# Redesigning a minibinder against a CdiI immunity protein

The surface this binder covers is mostly helical, with a few loop residues joining in. It combines aromatic side chains, from tyrosine and phenylalanine, with a generous scattering of aspartates and glutamates. It belongs to a CdiI immunity protein domain-containing protein from Pseudomonadota, and the sequence used here may be just one domain of that protein.

Target sequence: MSEILEYFFDAYFHQDWREDYASSFKAVEDFAKFESIESKAKLVGALNDLLKKEDLPQNTINKLGGNFKPESEGMEVREWIIRVLEILCR

The binder is a helical miniprotein of 76 residues.

Starting design: MSLREIIEIVREALRRAKEGDSRTARRLAREVVELLRENGHDDIASLFSEEGSKEEVVAQIRFAVYLLRKKERAQA

Predicted structure:
């Protein structure tokens, strides 16, 4: 598991993350706002590597340490990752 | 002080640092460092620079919460 993915999901999608963020994309926006350019580049790279996988089941993020399934926001995992990348690359 | 109590204090500092200006964020980071050192977490305290932008300081406090949670999980 990538260190940046472990940090990202554990820190921003911890067990009580909904106390901090109204949606998953608010958590992503906070990462983009406060984390270094280097950390953003590492996360972008790791997310692109995830997109290379043929199968991304709804528990993908849970296996990476995050308390989030994109279906809870009406999305497939691949769709969610693409939207996260759009936020990070603004 | 227990890890759970420390985590809650540092989480509150994180919230306040995000909402405050750079001066407030740096002050909160110094308070977090002091709390960590007083409670035997010099390893985490040593990761703070305390001289960065508001964004850098907020990221340092958030990383401290992450490391404290890892320690708490390791105790379970």
């Amino acid at each position: 598991m990538s260190e940046i993915l472990e940090y990202f999901f554990d820190a921003y999608f911890h067990q009580d993350w909904r106390e901090d963020y109204a949606s998953s994309f608010k958590a992503v926006e906070d990462f983009a706002k406060f984390e270094s350019i280097e950390s953003k580049a590492k996360l972008v790279g790791a997310l692109n590597d995830l997109l290379k996988k043929e199968d991304l089941p709804q528990n993908t993020i849970n296996k990476l340490g995050g308390n989030f399934k994109p279906e809870s926001e009406g999305m497939e995992v691949r769709e969610w990752i693409i939207r996260v990348l759009e936020i990070l690359c603004r | 002080m227990s890890l759970r109590e420390i985590i809650e204090i540092v989480r509150e500092a994180l919230r306040r640092a995000k909402e405050g200006d750079s001066r407030t964020a740096r002050r909160l980071a110094r308070e977090v460092v002091e709390l960590l050192r007083e409670n035997g977490h010099d390893d985490i305290a040593s990761l703070f620079s305390e001289e960065g932008s508001k964004e850098e300081v907020v990221a340092q406090i958030r990383f401290a919460v992450y490391l404290l949670r890892k320690k708490e999980r390791a105790q379970a």

Nothing here is measured in the lab: every structure is computed, and every effect is judged from a model's assessment of the interface.

At the start, the binder's fourth helix does most of the touching. Binder E55 and V58 rest against target F34, and binder R62 lies over target A11 and Y12, hydrogen bonding to target Y12 and Y21 and forming a salt bridge with target D30. Farther along, binder F63 meets target Y7, binder Y66 covers target Y7 and D10, binder R69 leans on target H14, and binder R73 pairs with target D10. From the first helix, binder K18 reaches target D30 and F34.

Each design below adds one mutation to the incumbent, the best binder so far, and is compared with it. Mutations always refer to the binder.

## 1. A59S

A59S is predicted to stabilize the complex greatly. The alanine, on the fourth helix, only grazes target Y7, F34 and E35. Serine adds a hydroxyl with little extra bulk, and that hydroxyl hydrogen bonds to target E35. Elsewhere, binder R69 gains a salt bridge with target D10 and a hydrogen bond to its backbone.

A carboxylate is an excellent hydrogen bond acceptor, so the likely explanation is that serine supplies a donor where there is room for little else. This design becomes the incumbent.

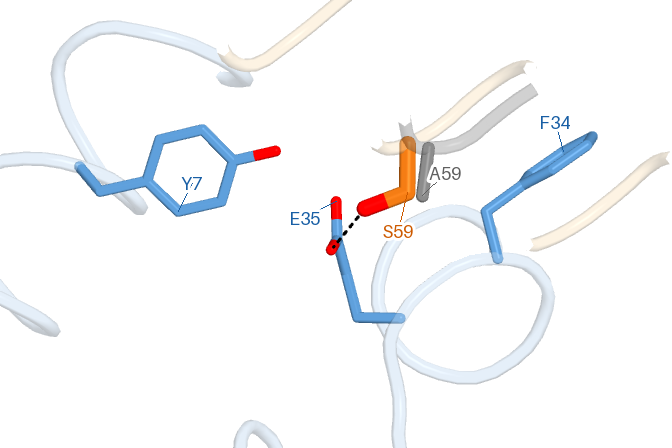
A59S with target Y7, F34 and E35, showing the old side chain in gray, the new one in orange and the target's residues in blue. Throughout, dashed lines are the polar contacts of just the one model drawn; the text counts only contacts that most of the models share.

## 2. R62F

With R62F, predicted affinity is plainly improved. In the incumbent, this fourth-helix arginine contacts target A11 and Y12, hydrogen bonds to Y12 and pairs with target D30. Phenylalanine keeps only the nonpolar contact with Y12. Binder R69 lets go of target D10, while on the first helix binder R11 picks up target H14 and E19, and binder E8 comes near the similarly charged target D16.

Giving up a salt bridge looks costly, but a long, charged side chain must shed water and flexibility to enter an interface. I suspect the arginine does not repay that cost here, though the shifts elsewhere may also contribute. R62F is carried forward with A59S.

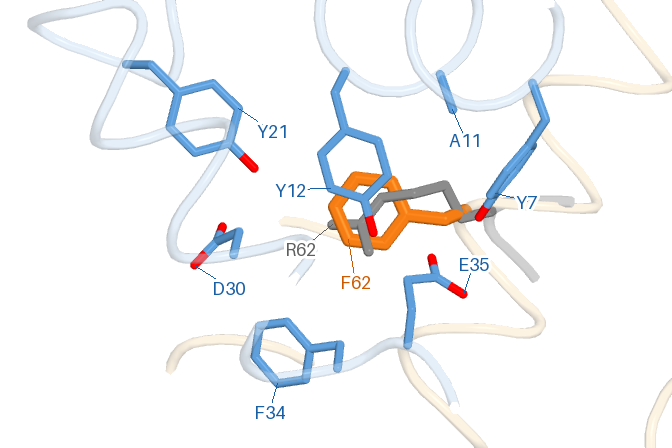
R62F among target Y7, A11, Y12, Y21, D30, F34 and E35.

## 3. Y66N

Bearing Y66N, the binder is expected to bind much less strongly. The tyrosine, a turn beyond position 62, spreads across target E6, Y7 and D10. Asparagine loses that whole footprint and touches target A11 instead. Other contacts shuffle: binder F62 also reaches target A11, binder R69 replaces binder R15 as the partner of target D20, and binder R11 leaves target H14.

A short amide probably cannot stand in for the broad face of a ring on this part of the target. The incumbent keeps Y66.

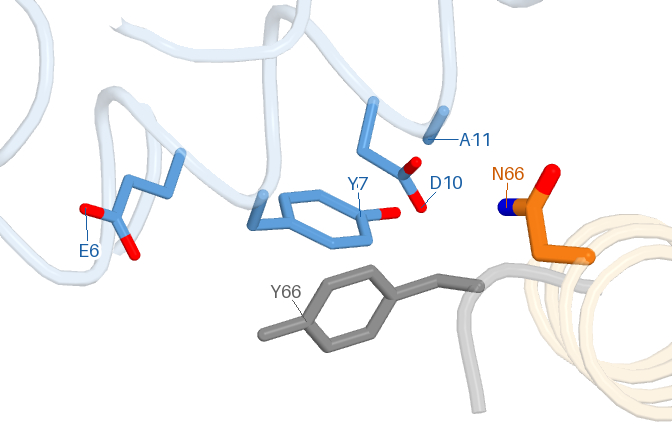
Y66N beside target E6, Y7, D10 and A11.

## 4. R4K

R4K is probably indistinguishable from the incumbent in modelled binding. The arginine, near the start of the first helix, just brushes target Q15, and lysine finds no lasting partner. Binder R11 also loses its contact with target H14. The mutation preserves the positive charge at the fringe of the site, and neither lost contact appears to count for much. It is not kept.

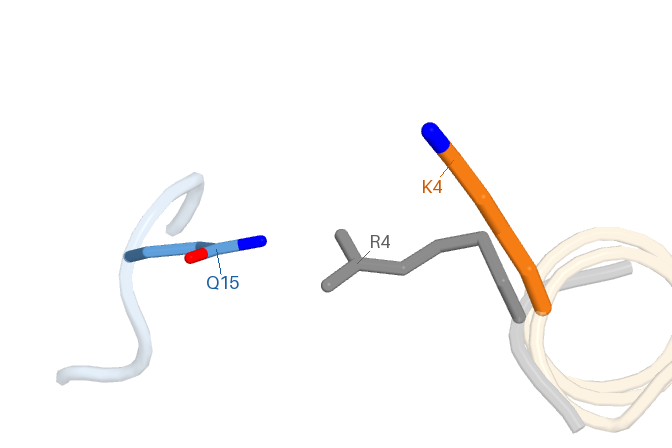
R4K near target Q15.

## 5. E8Y

Predicted binding holds steady with E8Y. This first-helix glutamate sits near target D16, so removing its charge might relieve some repulsion, but the tyrosine makes no consistent contact with the target. Binder R69 trades its hydrogen bond to target H14 for a salt bridge with target D10, and binder K70 loses its salt bridge with target E6. Either the repulsion is mild or these changes cancel. The incumbent stands.

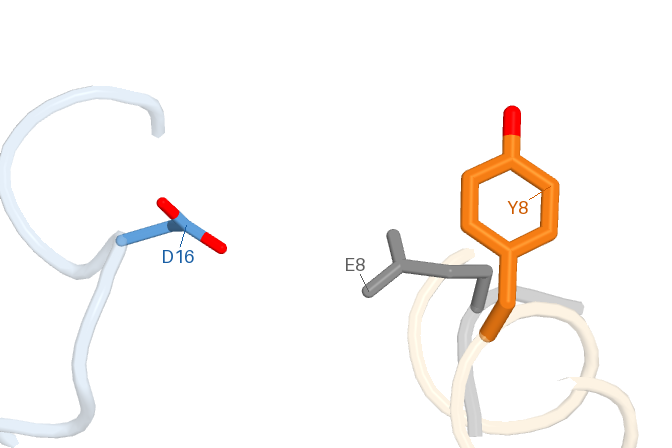
E8Y near target D16.

## 6. F62T

For F62T, the computed binding is plainly stronger than the incumbent's. Threonine sits against target Y12 just as phenylalanine does. No new interaction appears, and binder R11 and Y66 actually lose their contacts with target H14 and E6, respectively.

The contacts alone do not explain the gain. They do show that an aromatic ring is unnecessary here, and a compact side chain with a methyl group may reach Y12 while letting the helix settle more comfortably. The incumbent now carries A59S and threonine at 62.

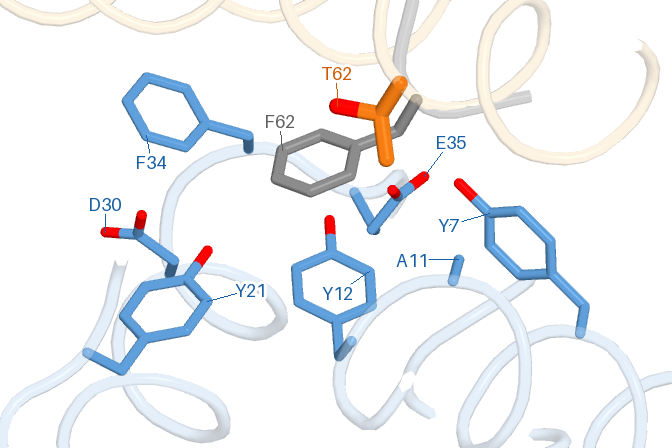
F62T among target Y7, A11, Y12, Y21, D30, F34 and E35.

## 7. G20A

G20A leaves the predicted stability of the complex about the same. The position lies in a binder loop, and neither glycine nor alanine engages the target. A methyl group restricts the backbone conformations a loop can take, but any such effect does not seem to reach the interface. The glycine stays.

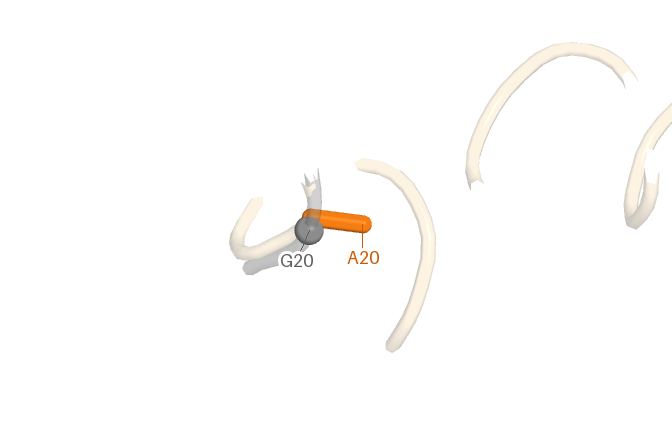
G20A, with no target residue near enough to draw.

## 8. V33I

With V33I, predicted affinity is essentially unaltered. This residue belongs to the binder's second helix and is out of contact with the target before and after. Both side chains are hydrophobic and beta-branched, so an indifferent result fits the chemistry. The mutation is dropped.

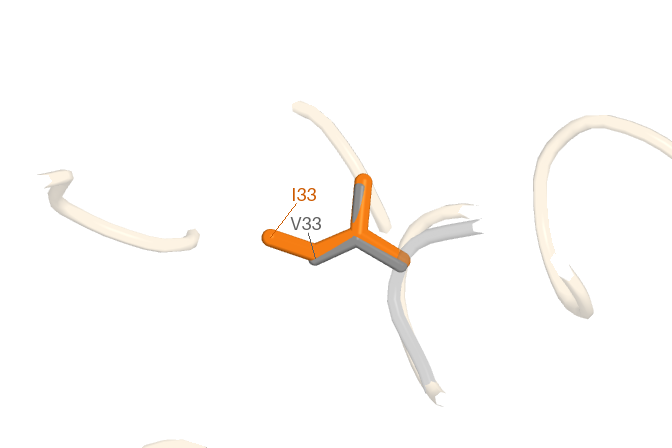
V33I, with no target residue in drawing range.

## 9. Y66E

Carrying Y66E, the binder is predicted to hold the target far less tightly. The tyrosine in this incumbent covers target Y7 and D10. Glutamate still reaches both and adds target A11, but it brings its carboxylate close to that of D10.

Repulsion probably contributes, yet neutral asparagine also fares very poorly here. What the two mutations share is the loss of the ring, which suggests that touching the same residues is no substitute for covering them with a broad, uncharged surface. Y66 is retained.

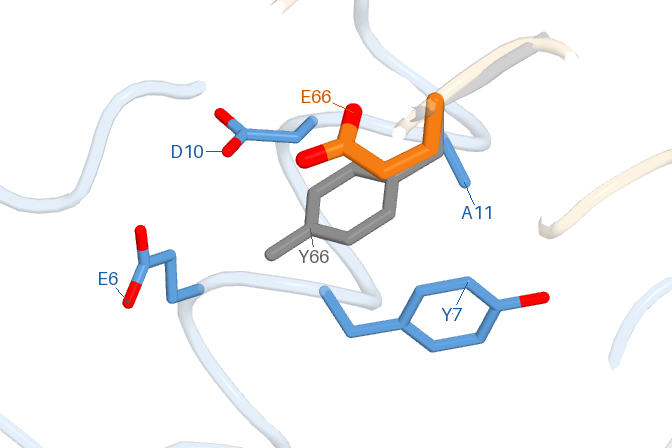
Y66E beside target E6, Y7, D10 and A11.

## 10. T62N

T62N is probably a plainly looser binder than the incumbent, by the prediction. Threonine's packing against target Y12 gives way to a hydrogen bond from asparagine to the same residue. Binder R69 moves from its hydrogen bond with target H14 to bonds with target D10, and binder Y66 regains target E6. Salt bridges from binder R11 to target D20 and from binder K70 to target E6 disappear.

The two side chains are similar in size, so smallness alone is not enough. Arginine and asparagine both hydrogen bond to Y12, and both trail threonine. My reading is that this spot prefers a compact, partly nonpolar contact, although the changes elsewhere blur the comparison. Threonine stays.

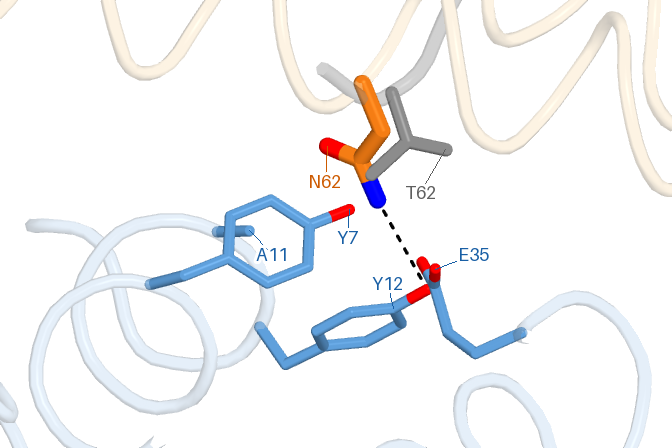
T62N with target Y7, A11, Y12 and E35.

## 11. G52A

Modelled binding holds level with G52A. This glycine is in a loop shortly before the fourth helix, and neither it nor the alanine has a regular partner on the target. The loop apparently accepts the methyl group without disturbing the binding helix. The incumbent is unchanged.

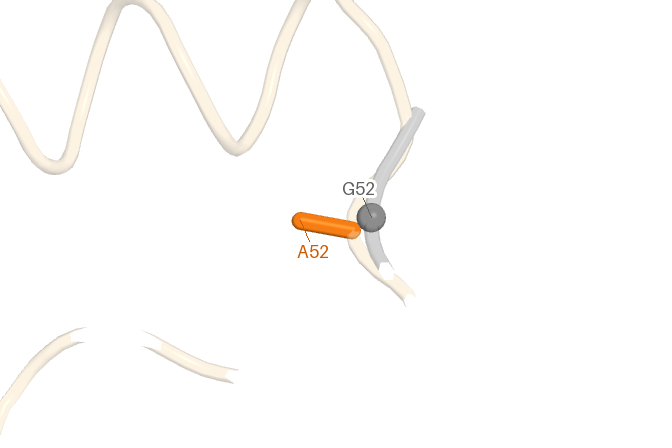
G52A, with no target residue close enough to show.

## 12. I9R

For I9R, the computed verdict is little or no change in binding. Position 9 is on the first helix, but neither isoleucine nor arginine makes a persistent contact with the target. An extra positive charge might seem attractive against so acidic a surface, yet without a partner it brings no visible benefit. The mutation is not adopted.

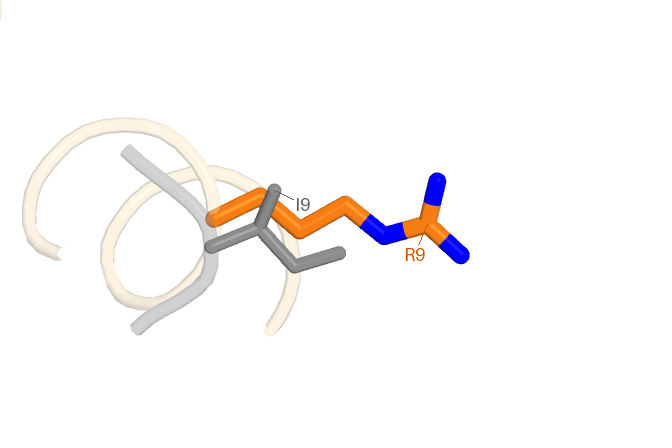
I9R, with no target residue near enough to appear.

## 13. E8Q

E8Q is predicted to leave the complex about as stable as before. In this incumbent the glutamate lies near the negative charges of target D16 and E19. Glutamine keeps its shape, removes its charge and makes no lasting contact.

This is a cleaner test than E8Y, and it agrees. The repulsion at this edge appears to cost little, perhaps because water screens it. E8 remains.

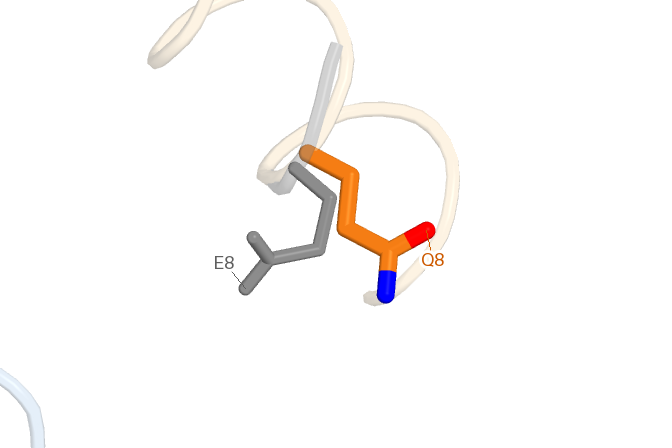
E8Q, with no target residue drawn nearby.

## 14. I6V

With I6V, expected affinity is much the same. The mutation trims a carbon from a first-helix side chain that does not engage the target in either form. The interface seems not to notice, and the incumbent keeps its isoleucine.

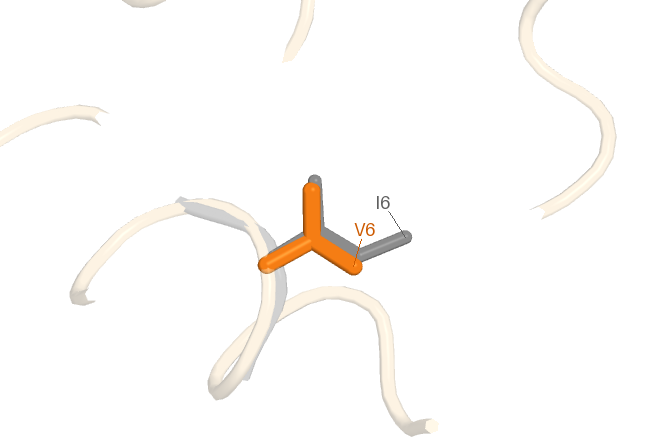
I6V, with no target residue within drawing distance.

## 15. E55M

Bearing E55M, the binder is predicted to bind far more weakly. The glutamate, early in the fourth helix, rests against target F34, and so does the methionine. Sulfur and an aliphatic chain would ordinarily suit an aromatic neighbor, so the contacts do not account for the loss.

The carboxylate may offer something less direct, such as attraction toward nearby target K33 or stabilization of the helix's amino-terminal end. Both ideas are conjecture. E55 is kept.

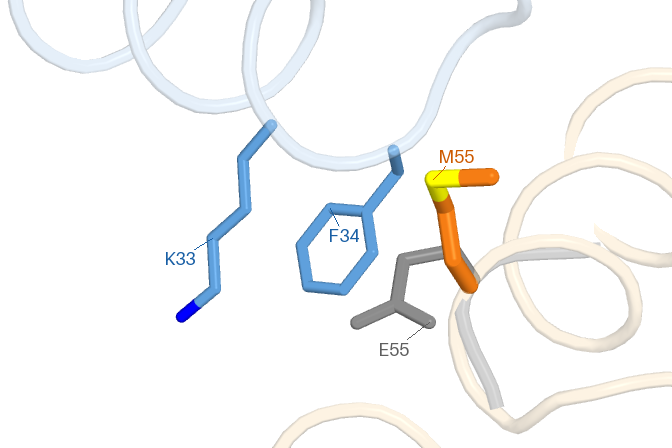
E55M next to target K33 and F34.

## 16. S59F

S59F is probably much looser than the incumbent in modelled binding. Serine's hydrogen bond to target E35 is gone, and the phenylalanine presses against that glutamate instead. This puts a bulky ring with no conventional donor beside a charged group, and it may also crowd the site.

Alanine and phenylalanine, one small and one large, both fall far short of serine. That points to the hydroxyl as the valuable feature, and S59 stays.

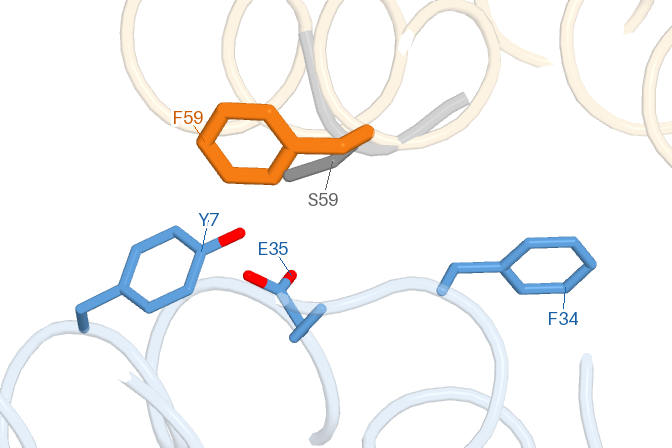
S59F with target Y7, F34 and E35.

## 17. E55L

Predicted binding deteriorates sharply with E55L. Like glutamate and methionine, leucine lies against target F34, so again the contacts offer no explanation. With both a flexible and a branched hydrophobe doing badly, the likelier cause is the loss of glutamate's charge or polarity, rather than one awkward shape. The incumbent keeps E55.

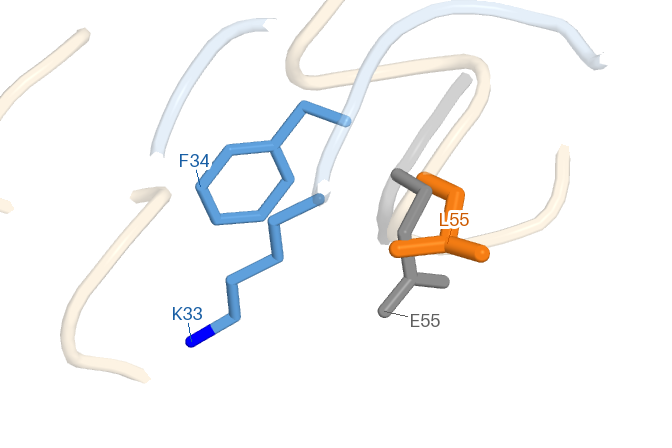
E55L next to target K33 and F34.

## 18. R11D

For R11D, computed binding is about unchanged. The first-helix arginine forms salt bridges with target E19 and D20. Aspartate loses them and places a negative charge near D20, while binder R15, a turn away, gains a packing contact with that same target residue.

A full charge reversal with so little effect suggests that these salt bridges contribute little, or that R15 compensates. The mutation is not carried forward.

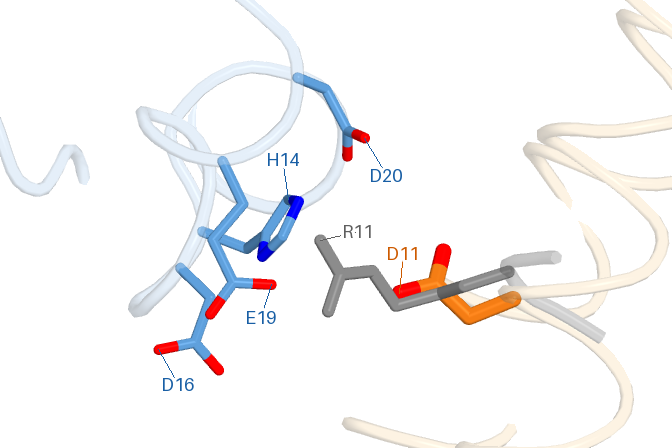
R11D with target H14, D16, E19 and D20.

## The resulting binder

The best design is the one from step 6, which differs from the start by A59S and R62T, the latter reached by way of phenylalanine. It is predicted to bind far better than the starting design, and its interface is modelled with confidence.

Final design: MSLREIIEIVREALRRAKEGDSRTARRLAREVVELLRENGHDDIASLFSEEGSKEEVVSQITFAVYLLRKKERAQA

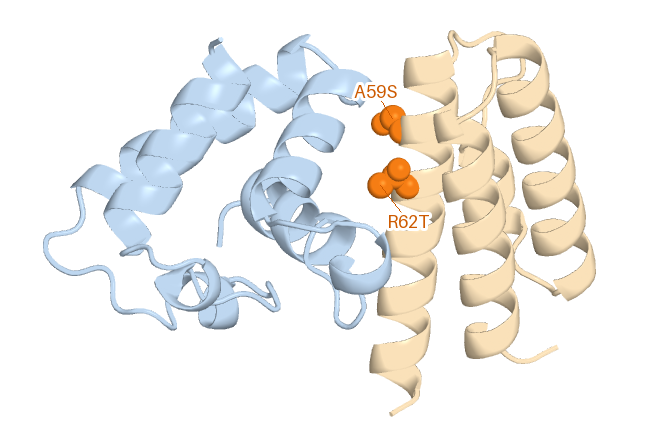
The whole final complex, with the target in pale blue, the binder in pale orange and the side chains that differ from the start as orange spheres.

## What this target wants from a binder

The predictions favor a helix laid across target Y7, D10, Y12, F34 and E35, with binder positions 55, 59, 62 and 66 carrying the clearest preferences. Position 59 favors a small hydrogen bond donor, serine, for target E35. Position 62 favors a compact, partly nonpolar side chain against target Y12, with threonine ahead of phenylalanine, arginine and asparagine. Position 66 favors the tyrosine ring over target Y7 and D10. Position 55 favors glutamate beside target F34, for reasons the contacts leave open.

Around these, binder V58 and F63 meet target F34 and Y7, while binder R15, K18, R69, K70 and R73 pair with target D20, D30, D16, E6 and D10, respectively. None of those binder residues is mutated here, so their importance is untested. The charge changes tried on the first helix, and the mutations away from the target, make little predicted difference.

The predictions argue against a hydrophobic replacement at 55, a bulky ring at 59, and an amide or acid in place of the ring at 66. They also caution against valuing a polar bond for its own sake: the serine's bond to target E35 accompanies a large predicted gain, whereas position 62 does best without one.